Client: Which surface of the target, a bacterial EfeO-type cupredoxin-like domain-containing protein, does this 94-residue minibinder cover?

Target: MRRAPWLLAALVLTSCTSGLKRPVHEVTAAYSGSVQRVTIVAHTYWFDPNRVKLKAGQEVELTVKNGAFMVPHNLTCFEKDAGIEVSANLGMFMGKKTVKFTPTQPGEYEFFCHVDSHSKHGMKGTFVVVP

Starting binder: DDEKAARELLKKFKEIAKEVAEKNEDGEEDEDGFTDNDKKVLKAVAKVFKEYKKKNPKAVEIAYKMMEDMAKPFGEVSRKMFKKYLKRLKKAVQ

Modelled complex:
């Protein structure tokens, strides 16, 4: 095995984590009939999962839970042209909320926490919409 | 001691919050930004703090101080929202 391919792989791995303090955790929403269901847990300053694969054209039922105590969180994604309008405000004391939307366009769309400076600290994730 | 009792109060607060969230979805926020779950938690926590206050009022005051100290590094919005919540809790515990 050649050593040069390993150096290139190491650089790619470093680049993948440079913007987030947490490793990437991707899930695919689970189907129940024609509805896609997924749960995202909000922590101080991260989402788990932080990448969520969704199919375009089918309704998503997203549950967002606050995994923190005494800290409000939210999950925000406003991509109106892609059918994604989410603003889930969570109660300070481990609250949860379920929202519904139907993504219409394949692509990658960032979601984030709007509370204080949480997004600046890396509290972001991605909806990965596939055909 | 009083500090140990205050830590027990905060543990009970966290347990109550967890139980309410497991059983209920949040509704809409009120004018101060508190959800239905936040208000259910406040009601249940107030009962526990009232019981402790009868036997150890210093433990209750230490618990308030501990929560105020925990909130010091919060951003402006989170701190303001927490101060409003604590004010409601203190009133309910009176």
């Amino acid at each position: 095995m050649r050593r040069a391919p390993w150096l290139l792989a190491a650089l790619v791995l470093t680049s993948c984590t440079s913007g987030l303090k947490r490793p990437v955790h991707e899930v695919t929403a689970a189907y129940s009939g024609s509805v896609q269901r997924v749960t995202i847990v909000a922590h101080t300053y991260w989402f788990d999962p932080n990448r969520v694969k969704l199919k375009a054209g089918q309704e998503v039922e997203l549950t967002v839970k606050n995994g923190a105590f005494m800290v409000p969180h939210n999950l925000t994604c406003f991509e109106k042209d892609a059918g994604i309008e989410v603003s889930a405000n969570l109660g300070m004391f481990m609250g949860k909320k379920t929202v519904k939307f139907t993504p219409t366009q394949p692509g990658e769309y960032e979601f984030f926490c709007h509370v204080d400076s949480h997004s600046k600290h890396g509290m972001k994730g991605t909806f990965v919409v596939v055909p | 001691d009083d500090e140990k009792a205050a830590r027990e109060l905060l543990k009970k607060f966290k347990e109550i919050a967890k139980e309410v969230a497991e059983k209920n979805e949040d509704g809409e926020e009120d004018e101060d930004g508190f959800t239905d779950n936040d208000k259910k938690v406040l009601k249940a926590v107030a009962k526990v703090f009232k019981e402790y206050k009868k036997k150890n009022p210093k433990a209750v005051e230490i618990a308030y101080k501990m929560m105020e100290d925990m909130a010091k590094p919060f951003g402006e919005v989170s701190r303001k929202m927490f101060k409003k919540y604590l004010k409601r809790l203190k009133k309910a515990v009176q």

Consultant: It covers the target's loop from Phe69 to Pro72, the strands and loop from Asn89 to Thr98, and a patch around Asp116. All structures and outcomes here are computed, and none is measured.

Client: Should I expect phenylalanine in place of the binder's Tyr85 to boost binding?

Consultant: Yes, a boost is predicted, making this the current lead. Both rings rest against the target's Phe93, and dropping the hydroxyl may suit that nonpolar neighbor. The binder's Asn37 also gains a hydrogen bond to the Phe93 backbone.

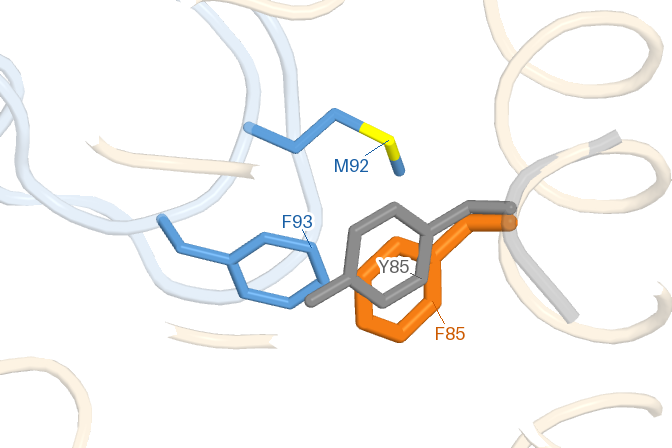
Phenylalanine (new, orange) in place of Tyr85 (old, gray), beside target Met92 and Phe93 (blue). Only one of the repeated predictions is pictured each time, with dashes for its possible hydrogen bonds; the text counts only contacts that most of the models share.

Client: Would proline in place of Ala21, with histidine in place of Phe82, bind weaker or stronger than the current lead?

Consultant: Weaker, the predictions say. Ala21 touches target Met94 and hydrogen-bonds through its backbone to target Lys96; proline does neither. Histidine still meets target Met70 and Met92, but is more polar. Either edit could be responsible.

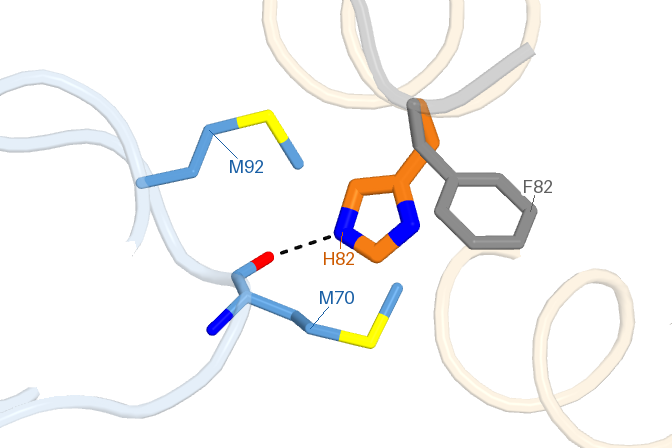
Histidine in place of Phe82, with target Met70 and Met92.

Client: How does phenylalanine in place of Asn37 compare in affinity?

Consultant: It is predicted to fall short. The ring keeps contact with target Gly95 but cannot reproduce asparagine's hydrogen bond to the target's Phe93 backbone, a plausible cause of the decline.

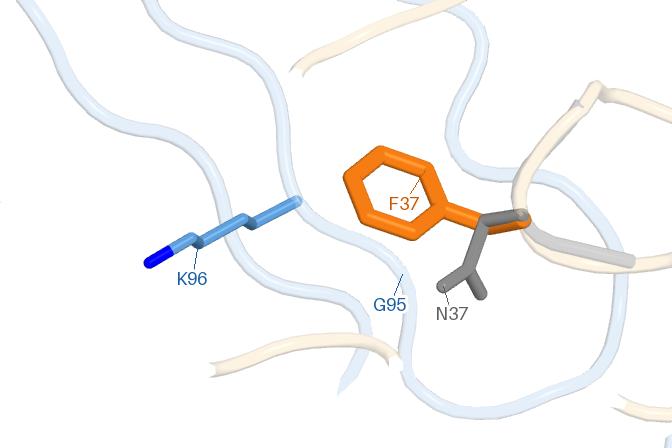
Phenylalanine in place of Asn37, old binder overlaid on the new pose, with target Gly95 and Lys96.

Client: Is phenylalanine in place of Asn37 a predicted improvement when paired with lysine in place of Val77?

Consultant: No, a step backward. The bond to target Phe93 is missing again, and binder Asp26 loses its bonds to target Lys96. Lysine keeps valine's backbone bond to target Asp116 but forms no salt bridge with it.

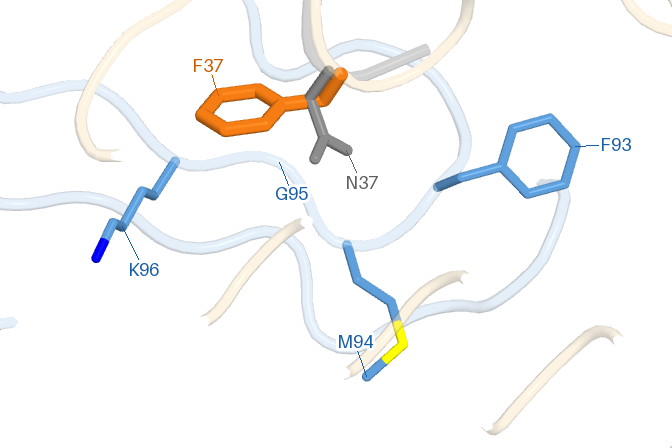
Phenylalanine in place of Asn37, with target residues Phe93 through Lys96.

Client: I need a binder at least as good as the current lead. Does tyrosine in place of both Lys14 and Phe74 clear that bar?

Consultant: Yes, a match is predicted, though the current lead stays. Tyr14 keeps contact with target Phe69 and adds Leu7 and Met94. Tyr74 still lies against target Met70 and Val71, adding a hydrogen bond to that methionine's backbone. The extra contacts bring no evident gain.

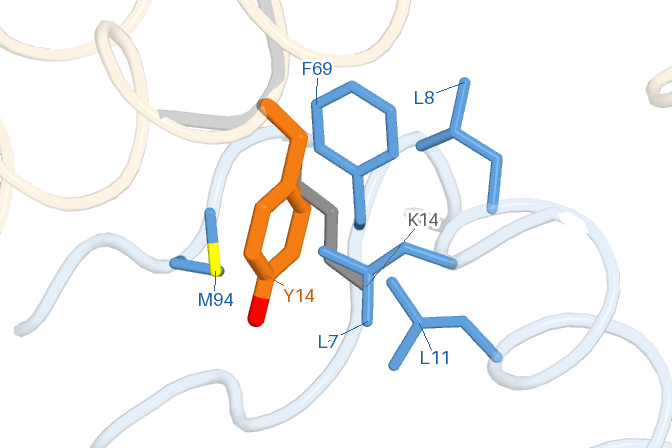
Tyrosine in place of Lys14, old binder overlaid on the new pose, with target Leu7, Phe69 and Met94.

Client: Should I expect a boost from glutamate in place of Val77 and leucine in place of Phe82?

Consultant: Yes, the predictions favor the pair, and both carry forward. Glutamate adds contact with target Val115 and a hydrogen bond to the target's Asp116 backbone, perhaps outweighing repulsion between the two acids. Leucine preserves nonpolar packing against target Met70 and Met92. Neither edit can take sole credit.

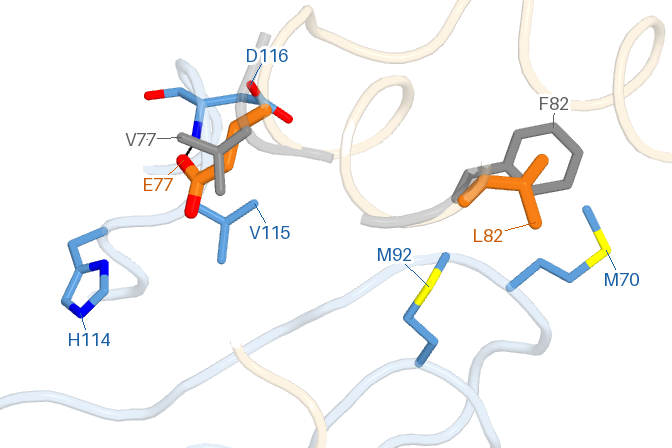
Glutamate in place of Val77 and leucine in place of Phe82, with target Met70, Met92, Val115 and Asp116.

Client: Would proline in place of Ala17, with aspartate in place of Glu29, bind weaker or stronger?

Consultant: Probably neither; the modelled strength is similar. Proline settles against target Phe93 and Met94, which alanine only grazes, and the shorter acid still bonds to target Asn89. Binder residues 21 and 22 lose their backbone bonds to target Lys96, possibly offsetting any gain.

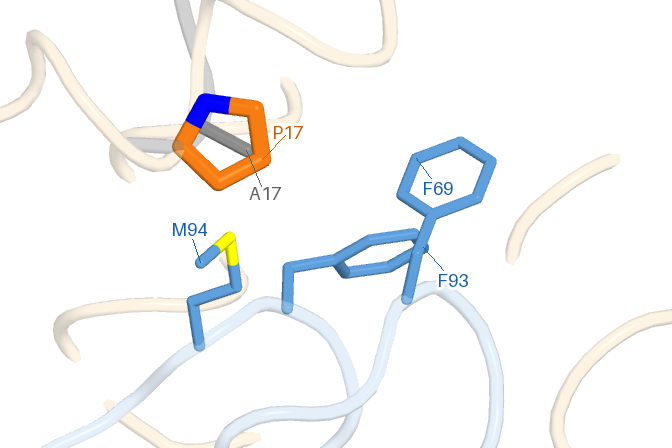
Proline in place of Ala17, with target Phe69, Phe93 and Met94.

Client: How does isoleucine in place of Asp26, with lysine in place of Leu82, compare?

Consultant: Its predicted affinity falls short. Isoleucine touches target Leu90 and Gly95 through Lys97, but loses the backbone pairing with Lys96. Lysine gives up target Met92 and brings charge into a nonpolar patch. Either could hurt.

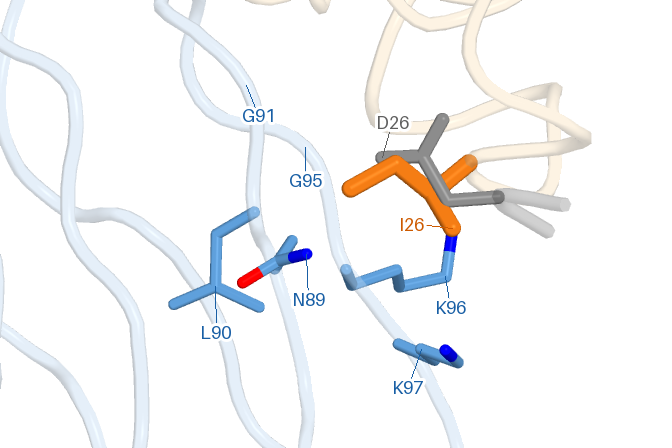
Isoleucine in place of Asp26, with target Leu90, Gly95, Lys96 and Lys97.

Client: Is aspartate in place of Glu25, with lysine in place of Met81, a predicted improvement?

Consultant: No, roughly equal. The shorter acid loses glutamate's hydrogen bonds to target Thr98, which suggests they are dispensable. Lysine lies against target Pro72 and Met92 as methionine does, presumably using its hydrocarbon stem.

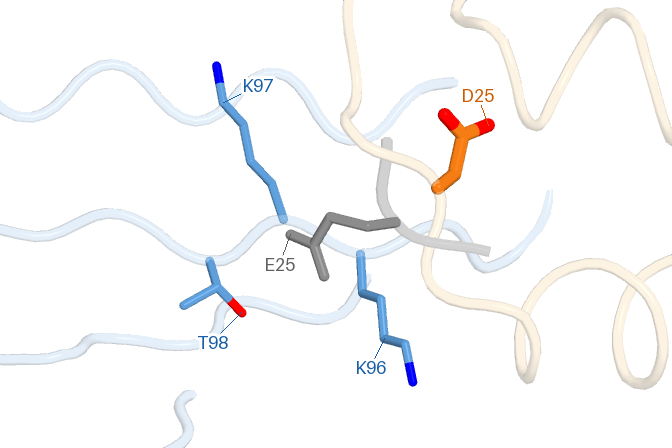
Aspartate in place of Glu25, with target Lys96, Lys97 and Thr98.

Client: Does tyrosine in place of Ala21, with tryptophan in place of Ser78, at least match the current lead?

Consultant: No, it is predicted to fall far short. Tryptophan stays against target Pro72 and reaches Met92, but loses serine's hydrogen bonds to Asp116. Tyrosine spreads over target Phe93 to Gly95 while losing the backbone bond to Lys96. Bulk at either position may disrupt close polar contacts.

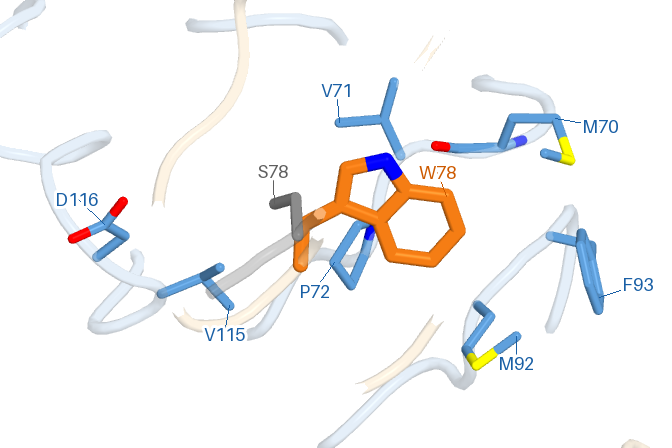
Tryptophan in place of Ser78, with target Pro72, Met92 and Asp116.

Client: Should I expect a boost from tyrosine in place of Lys14 alone?

Consultant: No, predicted binding is about the same. The ring adds target Met94 to the existing Phe69 contact, again without apparent benefit.

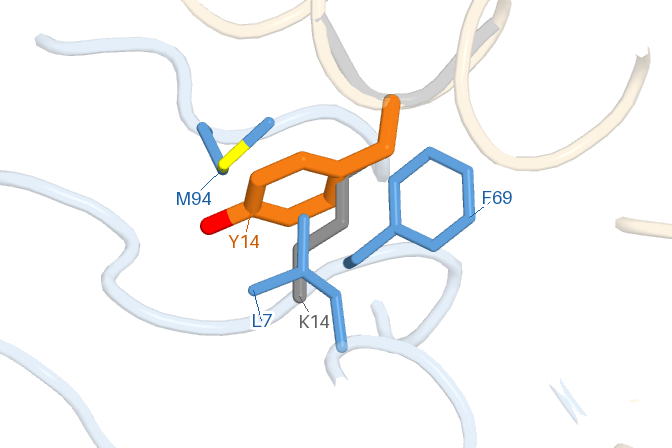
Tyrosine in place of Lys14, old binder overlaid on the new pose, with target Leu7, Phe69 and Met94.

Client: Would glutamate in place of Asp38, with leucine in place of Phe74, bind weaker or stronger?

Consultant: Weaker, by prediction. Aspartate hydrogen-bonds to the target's backbone at Met92 and Phe93. Glutamate loses both bonds, perhaps because it is too long. Leucine keeps target Val71 but loses Met70. New salt bridges elsewhere, to target Lys96 and Lys97, do not rescue the pair.

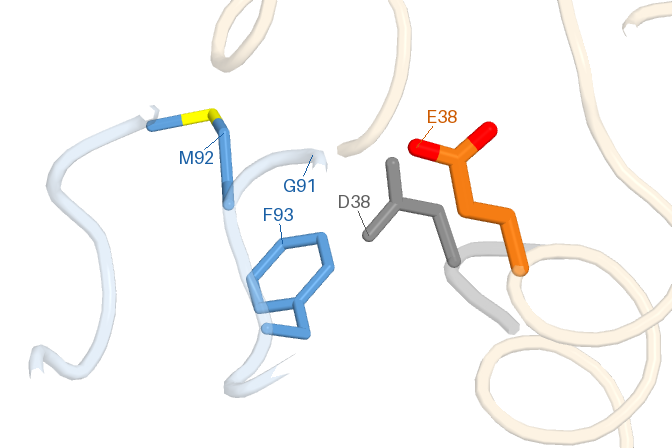
Glutamate in place of Asp38, with target Gly91, Met92 and Phe93.

Client: How does alanine in place of Asp26, with leucine in place of Ala63, compare?

Consultant: It is predicted to outperform the current lead and takes over. Unlike isoleucine earlier, alanine reaches target Leu90 while keeping the backbone pairing with Lys96. Position 63 makes no lasting target contact before or after, so any contribution would presumably be indirect. The step does not separate the two edits.

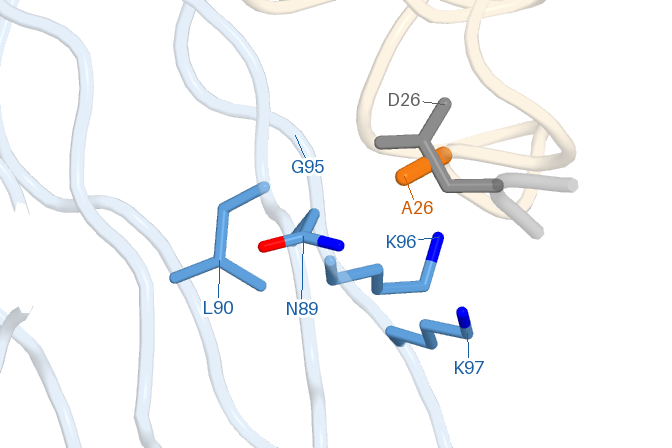
Alanine in place of Asp26, with target Leu90 and Lys96.

Client: Is valine in place of Lys14, with aspartate in place of Glu22, a predicted improvement?

Consultant: No, they come out level. Valine still touches target Phe69. Position 22 bonds to target Lys96 through its backbone, which a shorter side chain leaves available.

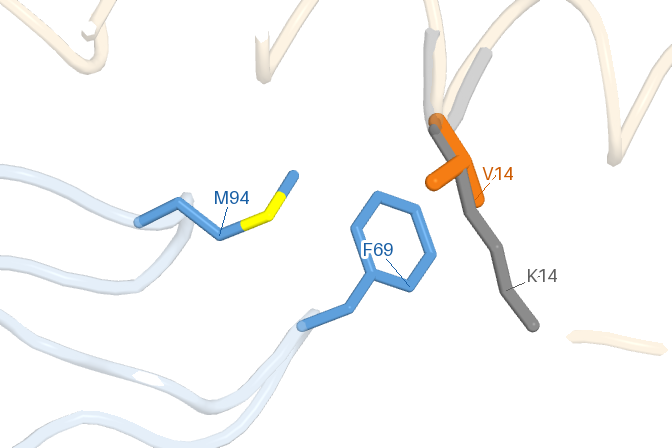
Valine in place of Lys14, with target Phe69 and Met94.

Client: Does asparagine in place of Ala17, with methionine in place of Ala71, hold its own against the current lead?

Consultant: Yes, a tie is expected. Asparagine adds a hydrogen bond to the target's Phe93 backbone, and methionine reaches target Met70, which alanine scarcely meets. Binder Phe74 loses its contact with that same residue, so this may be just an exchange.

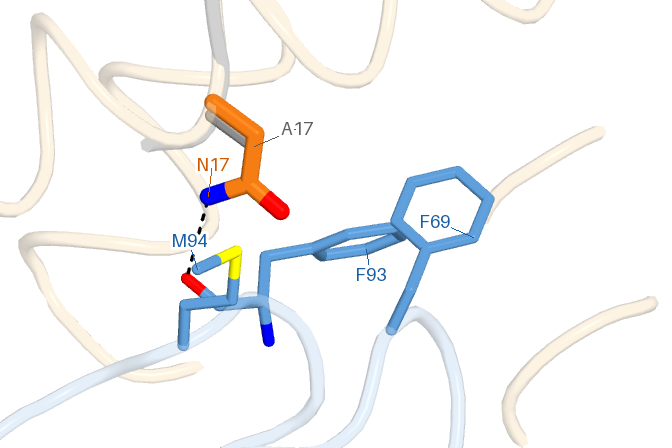
Asparagine in place of Ala17, with target Phe69, Phe93 and Met94.

Client: Should I expect a boost from glutamine in place of Glu29 and asparagine in place of Glu76?

Consultant: No, little change is predicted. Glutamine keeps the hydrogen bond to target Asn89, and position 76 keeps its backbone bond to target Asp116. Neither contact seems to need a charge.

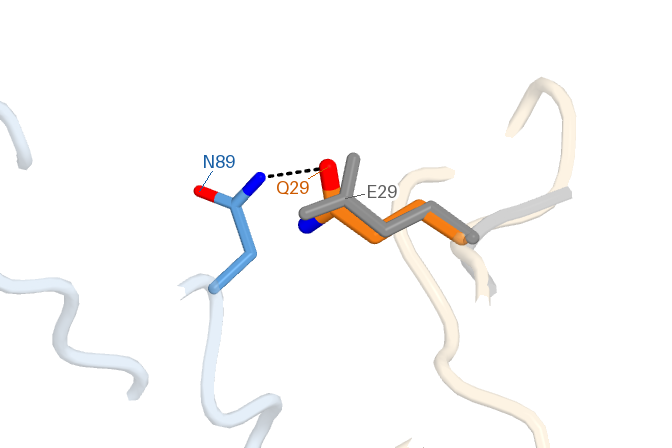
Glutamine in place of Glu29, with target Asn89.

Client: Would asparagine in place of Gly27, with leucine in place of Phe85, bind weaker or stronger?

Consultant: Neither, most likely; the predictions are close. Position 27 only brushes target Lys97 either way. Leucine maintains contact with target Phe93, suggesting that a nonpolar side chain suffices without a ring.

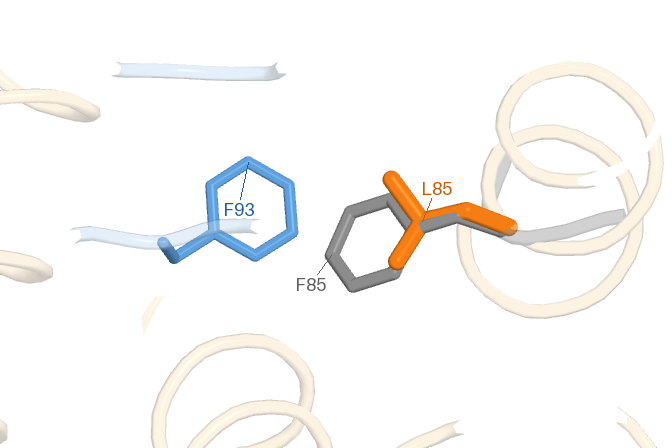
Leucine in place of Phe85, with target Phe93.

Client: How does asparagine in place of Glu77 compare?

Consultant: Its predicted affinity closely matches the current lead's. It removes the like-charge pairing with target Asp116 and hydrogen-bonds to that side chain, but gives up glutamate's contacts with target Val115 and the Asp116 backbone. These changes may cancel.

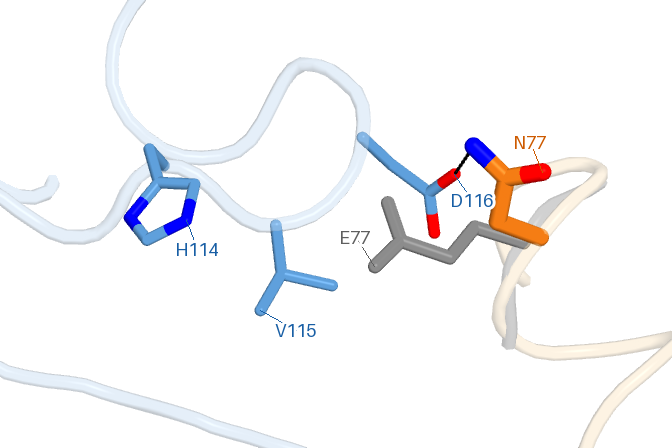
Asparagine in place of Glu77, with target His114, Val115 and Asp116.

Client: Is lysine in place of Glu22, with proline in place of Gly75, a predicted improvement?

Consultant: No, a large step backward. Lysine keeps the backbone bond to target Lys96. Proline presses on target Asp116, which glycine hardly touches, and binder Glu76 and Glu77 each lose a hydrogen bond to it. The rigid ring may distort the turn into the binder's fourth helix, though lysine could contribute.

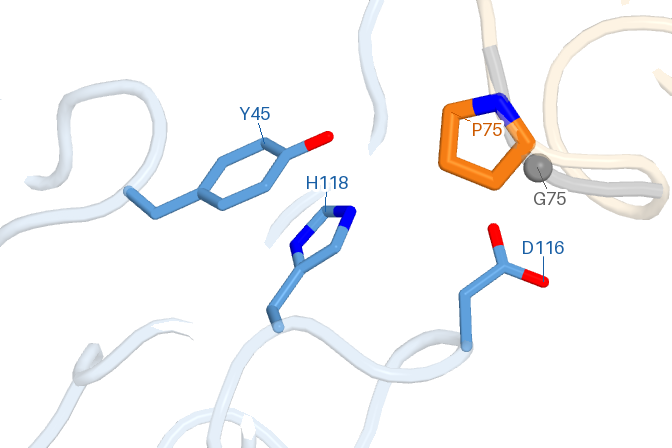
Proline in place of Gly75, with target Tyr45, Asp116 and His118.

Client: Which design is best overall?

Consultant: The one carrying Ala26, Leu63, Glu77, Leu82 and Phe85. It is predicted to bind far better than the starting design, with a confidently modelled interface.

Final binder: DDEKAARELLKKFKEIAKEVAEKNEAGEEDEDGFTDNDKKVLKAVAKVFKEYKKKNPKAVEILYKMMEDMAKPFGEESRKMLKKFLKRLKKAVQ

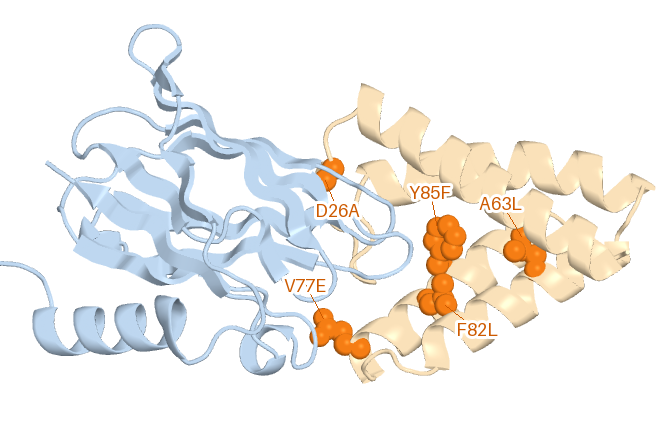
The final complex, with the target pale blue, the binder pale orange and side chains that differ from the start as orange spheres.

Client: What does this target want from a binder?

Consultant: The predictions favor nonpolar cover for the target's Phe69, Met70, Met92 and Phe93, from binder Phe13, Phe74, Leu82 and phenylalanine or leucine at 85. They favor short polar side chains at Asn37 and Asp38 to bond with the target's backbone, and small residues at 21 and 26 beside target Lys96. At target Asp116, they favor Gly75, Ser78 and glutamate or asparagine at 77.

Binder positions 14, 17 and 29 appear tolerant, and extra contacts alone are no guide. The predictions argue against phenylalanine at 37. With less certainty, because those edits come in pairs, they also argue against proline at 21 or 75, bulk at 21, 26 or 78, a longer acid at 38, and polar or charged side chains at 82.